The starting design is a nanobody that sits against a putative snRNP Sm-like protein, using all three of its binding loops, or CDRs.

Target sequence: MLERGLMGQRPLDILNESLNGPVIVKLKDGRVFRGELQGYDIHMNLVMDKTEEVAEGAVARNIGTVIVRGDNVVYISP

Starting nanobody sequence: QVQLQESGGGLVQAGGSLRLSCAASGNTDSILLTGWYRQAPGKEREFVAGITIFGKTDYADSVKGRFTISRDNAKNTVYLQMNSLKPEDTAVYYCAVASFVMPRNPGFYDYWGQGTQVTVSS

A model of the two together, with the target as the first chain:
């Protein structure tokens, strides 16, 4: 709460606020995953549930539960 | 290494209150999550509550509204305030800590305390 003023949020604060909620994750290979954030660590390793791969604005495949290694992540969007 | 010391357990009548403490010491810099689990005789260990170092809390449905988890960052101590206690809350309560924030999965916790007994009499 104190870090939400004019300076914005720290990266882990954003992940913390997104826990058990929707996130979009862009991977280095170009795939986009959309799902629920179930867990994270300091290295941005993620556990997602109800995860879908999205291509061209539509669901390309259903993945379900997935662990995403942080070194493959380009960005995470709440 | 991290050492966890639980305290505050005991015997209490139904409807009463207890406050558990979990003090962490040692190499605590990587801890992002503290959780409380409990285990009654003959049952599997179950999630009770969790709190991140940033203050986000998570509660099992069975304790929501009765239990409050809180953190004193200066003391590296997490508290579990247990109100309106019921006989079914009787269990050994364990605190645990993790560098991976996944509160409801006991397999993601790195260190566990020895446990403190809570007994709620009818």
């Amino acid at each position: 709460m104190l870090e939400r003023g004019l300076m914005g949020q720290r990266p882990l604060d954003i992940l913390n606020e997104s826990l058990n909620g929707p996130v979009i994750v862009k991977l280095k290979d170009g795939r986009v995953f959309r799902g629920e954030l179930q867990g994270y660590d300091i290295h941005m390793n993620l556990v997602m549930d109800k995860t879908e791969e999205v291509a061209e604005g539509a669901v390309a495949r259903n993945i379900g539960t997935v662990i995403v290694r942080g070194d493959n992540v380009v960005y995470i969007s709440p | 290494q991290v050492q966890l010391q639980e305290s505050g357990g005991g015997l209490v009548q139904a409807g009463g209150s207890l406050r558990l403490s979990c003090a962490a010491s040692g190499n605590t810099d990587s801890i992002l999550l503290t959780g409380w689990y409990r285990q009654a005789p003959g049952k599997e260990r179950e999630f009770v509550a969790g709190i991140t170092i940033f203050g986000k809390t998570d509660y099992a449905d069975s304790v929501k509204g009765r239990f409050t988890i809180s953190r004193d960052n200066a003391k590296n101590t997490v508290y579990l305030q247990m109100n309106s206690l019921k006989p079914e809350d009787t269990a050994v309560y364990y605190c645990a800590v993790a560098s991976f924030v996944m509160p409801r999965n006991p397999g993601f916790y790195d260190y566990w305390g020895q446990g403190t007994q809570v007994t709620v009499s009818s």

Residues are numbered sequentially along each chain, without an antibody numbering scheme. The nanobody's CDR3 lies along a target strand: Phe100 covers the target's Gly39, Tyr40, Asp41, Asn45 and Val47, while Val101 forms a backbone hydrogen bond with Tyr40 and touches Leu19. Next along the loop, Met102 rests on the target's Gln38, Gly39 and Val47, and Pro103 on Leu19. In CDR2, Thr52, Phe54 and Lys56 gather around the target's helical Asn16, and Leu32 of CDR1 meets the target's Asp41 and Ile42.

All structures and binding effects here, however plausible, are computed rather than measured. Each design is compared with the baseline, the best design up to that point.

## Design 1: Met102Val

The Met102Val variant should, by prediction, bind less tightly than the baseline. Methionine lies across the target's Gln38, Gly39 and Val47, whereas with valine the complex has no reliable pose. A short, branched side chain may lack the reach to cover this surface. Met102 stays.

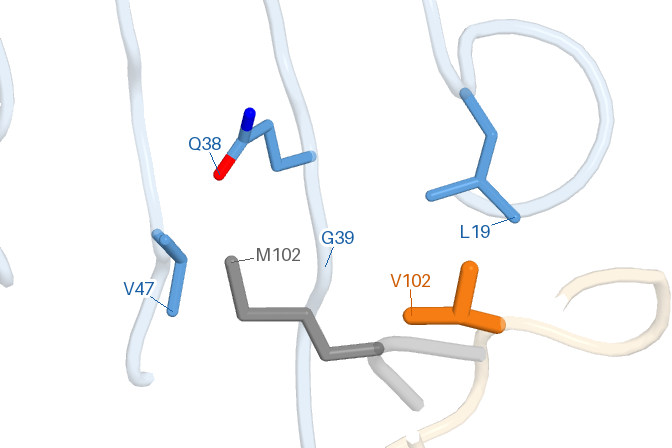
Met102Val near Leu19, Gln38, Gly39 and Val47, with the old side chain gray, the new one orange and the target's residues blue. Throughout, dashed lines are the polar contacts of just the one model drawn; the text follows the consensus of the predictions, so the two can differ.

## Design 2: Thr52Ile + Lys56Tyr

For Thr52Ile + Lys56Tyr, the computed verdict is an improved binder. Lys56 only leans on the target's Asn16, but Tyr56 lies against Asp13, Asn16 and Glu17 and hydrogen-bonds to both acids, as suits a broad ring with a polar tip. Ile52 gives up threonine's hydrogen bond to Asn16, while the backbone of neighbouring Ile53 gains one and Phe54 loses touch with Asp13 and Asn16. Neither mutation is tested alone, so they share the credit, and both enter the baseline.

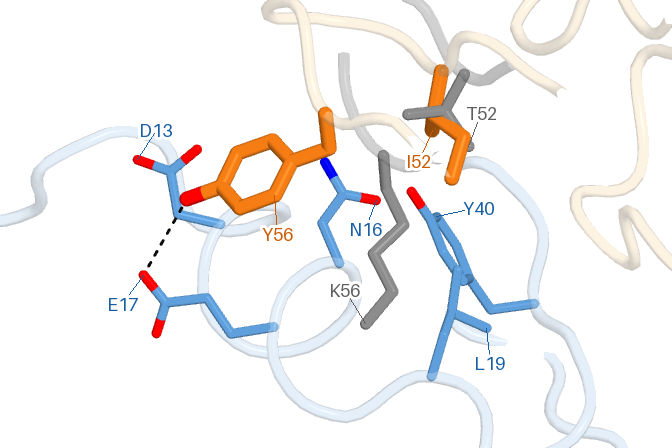
Thr52Ile + Lys56Tyr beside the target's Asp13, Asn16, Glu17, Leu19 and Tyr40.

## Design 3: Pro103Tyr

Once Pro103Tyr is in the sequence, predicted affinity is lower. In this baseline Pro103 no longer holds a steady target contact, yet replacing it leaves the pose uncertain. Lost contacts cannot explain this, though proline's rigid ring may help shape CDR3 in the present arrangement. The mutation is dropped.

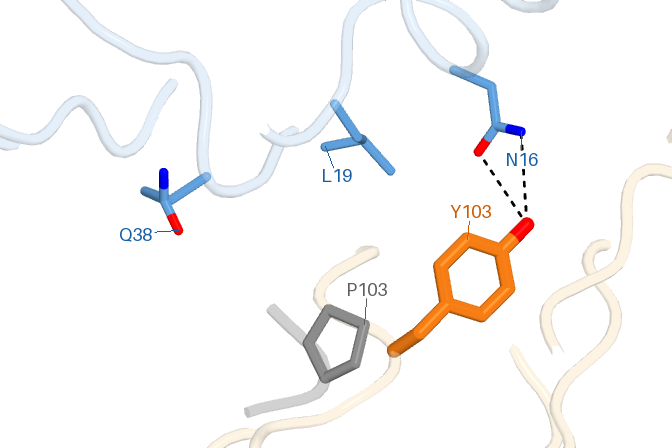
Pro103Tyr with the target's Asn16, Leu19 and Gln38.

## Design 4: Tyr56Leu + Arg104Tyr

With Tyr56Leu + Arg104Tyr in place, the nanobody is expected to bind far worse. No dependable pose emerges. Leucine cannot make Tyr56's hydrogen bonds to the target's Asp13 and Glu17, which is one likely cost. Arg104 in CDR3 has no steady contact to lose, but its replacement could still matter. Neither mutation is kept.

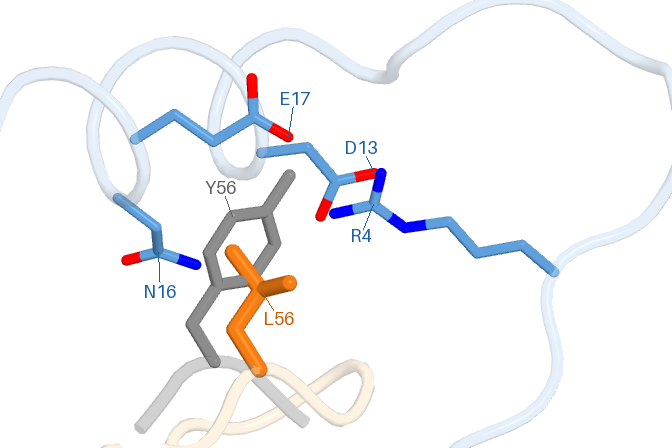
Tyr56Leu near the target's Arg4, Asp13, Asn16 and Glu17.

## Design 5: Met102Tyr

The Met102Tyr variant should bind about as well as the baseline, according to the prediction. Tyrosine covers the same target residues as methionine: Gln38, Gly39 and Val47. Taken with the valine result, this suggests that reach matters more here than exact chemistry. The baseline keeps methionine.

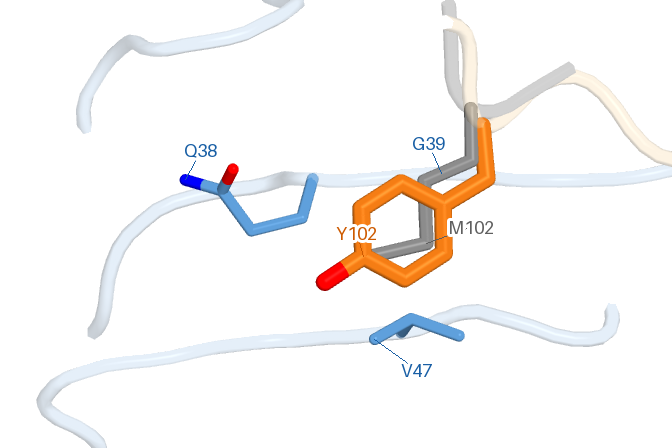
Met102Tyr against the target's Gln38, Gly39 and Val47.

## Design 6: Phe54Gly

Phe54Gly is predicted to give a roughly equivalent binder. The phenyl ring rests on the target's Arg10 and Leu12, and glycine makes no lasting contact in its place. Those contacts apparently contribute little, a reminder that touching the target does not make a residue important. The baseline is unchanged.

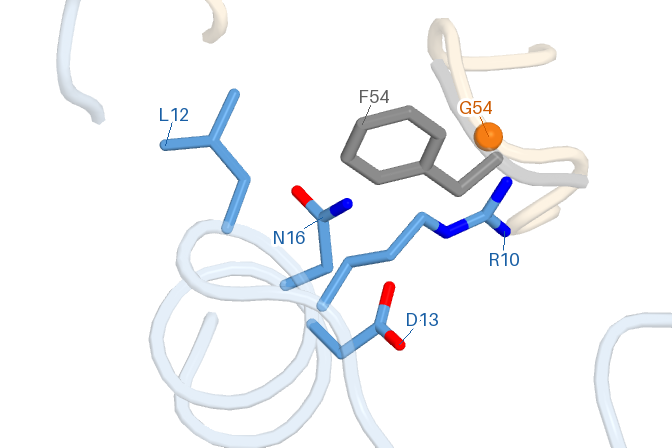
Phe54Gly near the target's Arg10, Leu12, Asp13 and Asn16.

## Design 7: Ile53Ala

With Ile53Ala, modelled affinity falls. The backbone hydrogen bond from position 53 to the target's Asn16 disappears. Alanine has the same backbone atoms, so the effect is presumably indirect, perhaps a change in how CDR2 sits in this pose. Ile53 is retained.

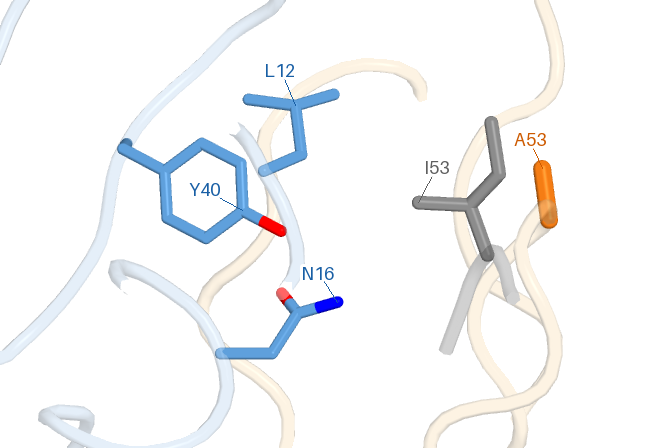
Ile53Ala with the target's Leu12, Asn16 and Tyr40.

## Design 8: Ile53Leu + Phe54Leu + Phe100Met + Met102Phe

Carrying Ile53Leu + Phe54Leu + Phe100Met + Met102Phe, the nanobody is expected to bind much more weakly. Every replacement is hydrophobic, yet no convincing pose remains. The mutations alter both the CDR2 residues facing the target's Arg10, Leu12 and Asn16 and the CDR3 residues covering Gln38 through Asp41. Preserving hydrophobicity is evidently not enough, although no single mutation can be blamed. All are discarded.

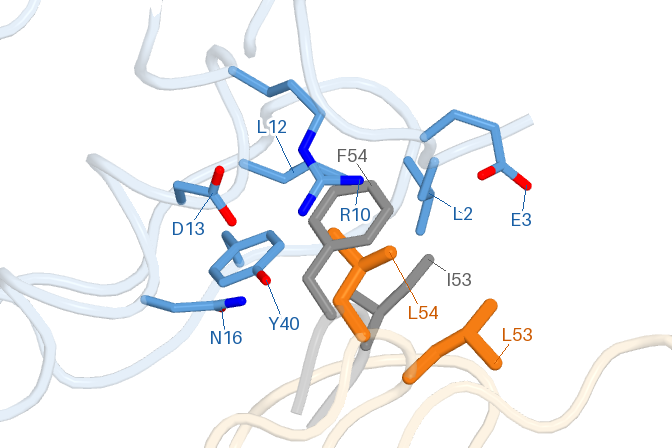
Ile53Leu + Phe54Leu near target residues including Arg10, Leu12, Asp13, Asn16 and Tyr40.

## Design 9: Pro103Met

The Pro103Met variant is predicted to bind far less tightly than the baseline. As with tyrosine, a residue without steady contacts is replaced and the pose becomes unreliable. That a flexible chain and an aromatic ring both do this suggests that the present pose depends on proline's shape. Pro103 stays.

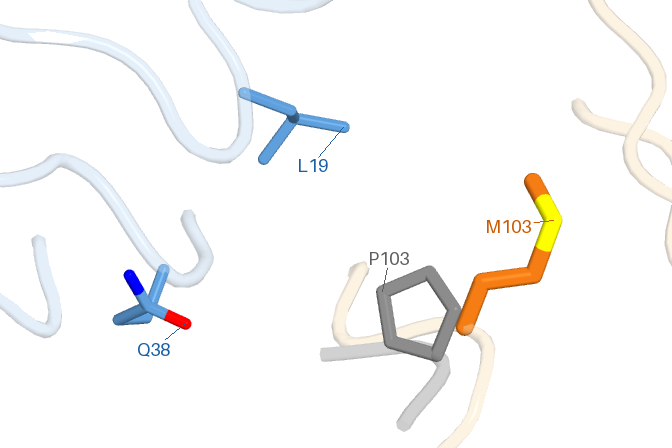
Pro103Met beside the target's Leu19 and Gln38.

## Design 10: Ile52Thr + Phe54Gly + Met102Tyr + Pro103Leu

The computed verdict on Ile52Thr + Phe54Gly + Met102Tyr + Pro103Leu is a better binder. The pose shifts. In CDR2, the restored Thr52 and the backbone of Gly54 both hydrogen-bond to the target's Asn16, and Ile53 loses its bond. Tyr56 gives up its packing on Asn16 and its bond to Glu17, settling on Leu19.

In CDR3, Tyr102 covers the target's Gln38 and Val47, and Val101 gains contact with Leu19 and Gly39. Leu103 touches Leu19 and Asn20 and forms a backbone hydrogen bond with Gln38, so proline is dispensable in this setting. Phe54Gly and Met102Tyr were each neutral alone, and the gain can only be assigned to the combination, which becomes the baseline.

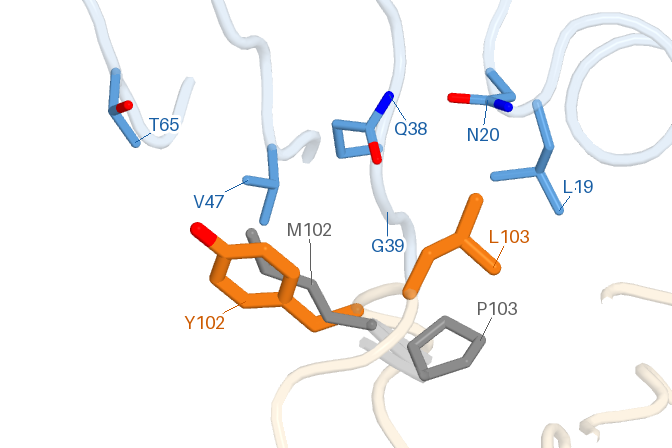
Met102Tyr + Pro103Leu with target residues including Leu19, Asn20, Gln38, Gly39 and Val47.

## Design 11: Leu33Ala

Once Leu33Ala is introduced, predicted affinity is higher. Neither side chain at this CDR1 position steadily touches the target. Elsewhere, Phe100 takes over the target's Gly39 from Val101, and Leu103 loses its Leu19 contact and its bond to Gln38. These changes do not explain the gain, though a smaller residue may let the loops settle differently. Ala33 is carried forward.

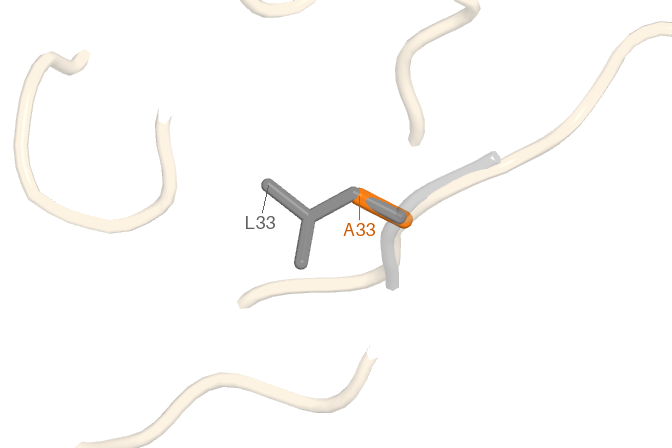
Leu33Ala, with no target residue close enough to be drawn.

## Design 12: Tyr56Met

With Tyr56Met in place, the nanobody is expected to bind worse. Methionine keeps tyrosine's contact with the target's Leu19 and adds one with Asn16, so touching more residues does not guarantee improvement. A rigid ring may fit this surface better than a flexible chain. Tyr56 remains.

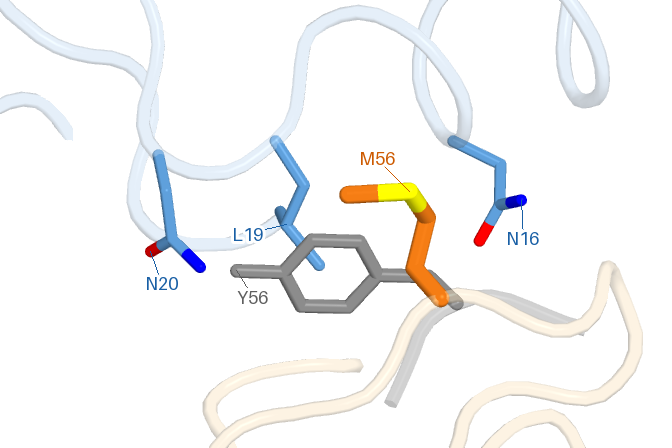
Tyr56Met near the target's Asn16, Leu19 and Asn20.

## Design 13: Phe100Leu

The Phe100Leu variant should, as modelled, bind far less tightly than the baseline. Phe100 spreads over the target's Gly39, Tyr40, Asp41, Asn45 and Val47, and with leucine no trustworthy pose is found. Glycine's lack of a side chain leaves the strand exposed, which probably suits a flat ring better than a branched aliphatic group. Phe100 is kept.

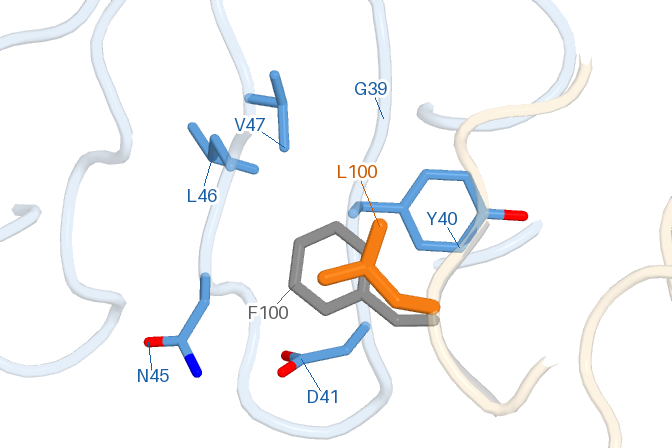
Phe100Leu over the target's Gly39, Tyr40, Asp41, Asn45, Leu46 and Val47.

## Design 14: Gly54Lys + Gly55Asn

Gly54Lys + Gly55Asn yields a binder predicted to be about equivalent. Lys54 preserves the backbone hydrogen bond to the target's Asn16, lies against Asp13 and Asn16, and forms a salt bridge with Asp13. Position 55 only grazes Asn16, before and after. A surface salt bridge often barely repays the cost of shedding water and ordering a long side chain, which may apply here. The baseline keeps both glycines.

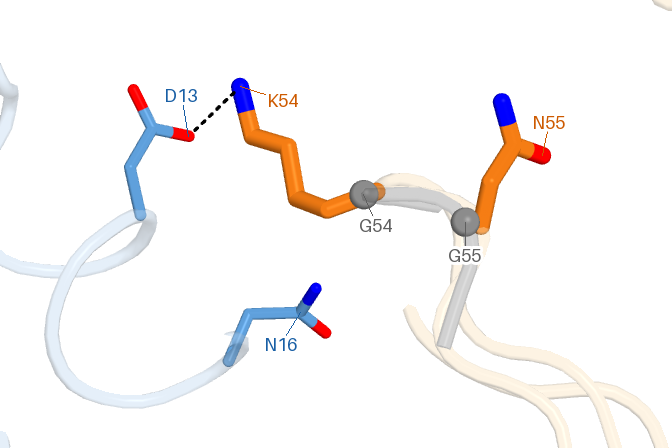
Gly54Lys + Gly55Asn beside the target's Asp13 and Asn16.

## Design 15: Gly54Tyr + Tyr56Asn + Phe100Ala + Tyr102Leu

Once Gly54Tyr + Tyr56Asn + Phe100Ala + Tyr102Leu are in the sequence, computed affinity is far lower. The complex has no well-defined pose. The design strips the rings from the target's Leu19 and its Gln38 to Val47 surface, while adding bulk near Asn16. Given the Phe100Leu result, losing Phe100 could be sufficient, but the effects cannot be separated. None is adopted.

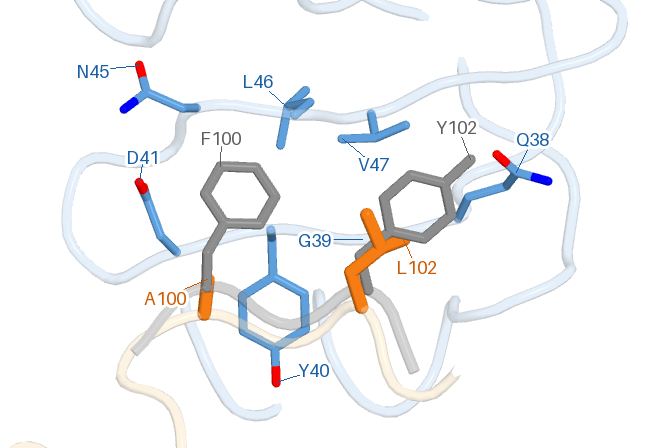
Phe100Ala + Tyr102Leu over target residues including Gln38, Gly39, Tyr40, Asp41, Asn45 and Val47.

## Design 16: Ile53Ser

With Ile53Ser in place, the nanobody is expected to bind better. Neither residue makes a steady target contact, so the contacts offer no explanation. Alanine was unfavorable here earlier, but in a pose where this position hydrogen-bonded to the target's Asn16. With that role gone, a small polar residue may suit the loop better. Ser53 joins the baseline.

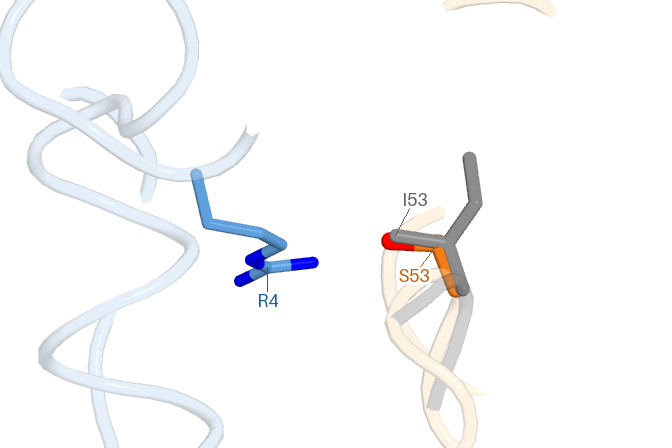
Ile53Ser with the target's Arg4.

## What the predictions favor

Design 16 is the best overall and is predicted to bind far better than the start, with moderate confidence in its modelled interface. It carries Leu33Ala + Ile53Ser + Phe54Gly + Lys56Tyr + Met102Tyr + Pro103Leu.

Final nanobody sequence: QVQLQESGGGLVQAGGSLRLSCAASGNTDSILATGWYRQAPGKEREFVAGITSGGYTDYADSVKGRFTISRDNAKNTVYLQMNSLKPEDTAVYYCAVASFVYLRNPGFYDYWGQGTQVTVSS

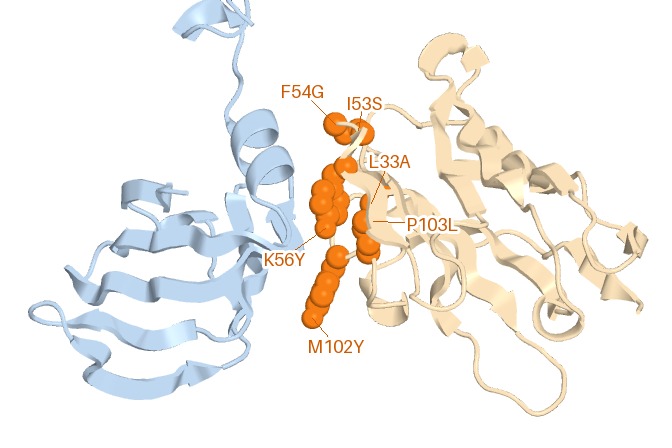
The whole final complex, with the target pale blue, the binder pale orange and side chains that differ from the start as orange spheres.

On the target's strands, the predictions favor a flat aromatic ring at binder position 100, spanning Gly39 through Asp41, Asn45 and Val47. Beside it, Val101 pairs its backbone with the target's Tyr40, and position 102 needs a far-reaching side chain, such as tyrosine or methionine, over Gln38 and Val47. Leu32 keeps its contact with the target's Asp41 and Ile42, though it is never varied.

At the helix, the favored arrangement offers the target's Asn16 hydrogen bonds from Thr52 and the backbone of position 54, with Tyr56 resting on nearby Leu19. Position 54 needs no side chain, and a salt bridge to the target's Asp13 brings no evident gain. Small residues at binder positions 33 and 53 help in the final pose without steadily touching the target.

The predictions argue against aliphatic replacements for Phe100 or Tyr56 and against a short, branched residue at 102. They also warn against assuming that a residue without contacts is free to change, since the outcomes at positions 53 and 103 vary with both the replacement and the surrounding design.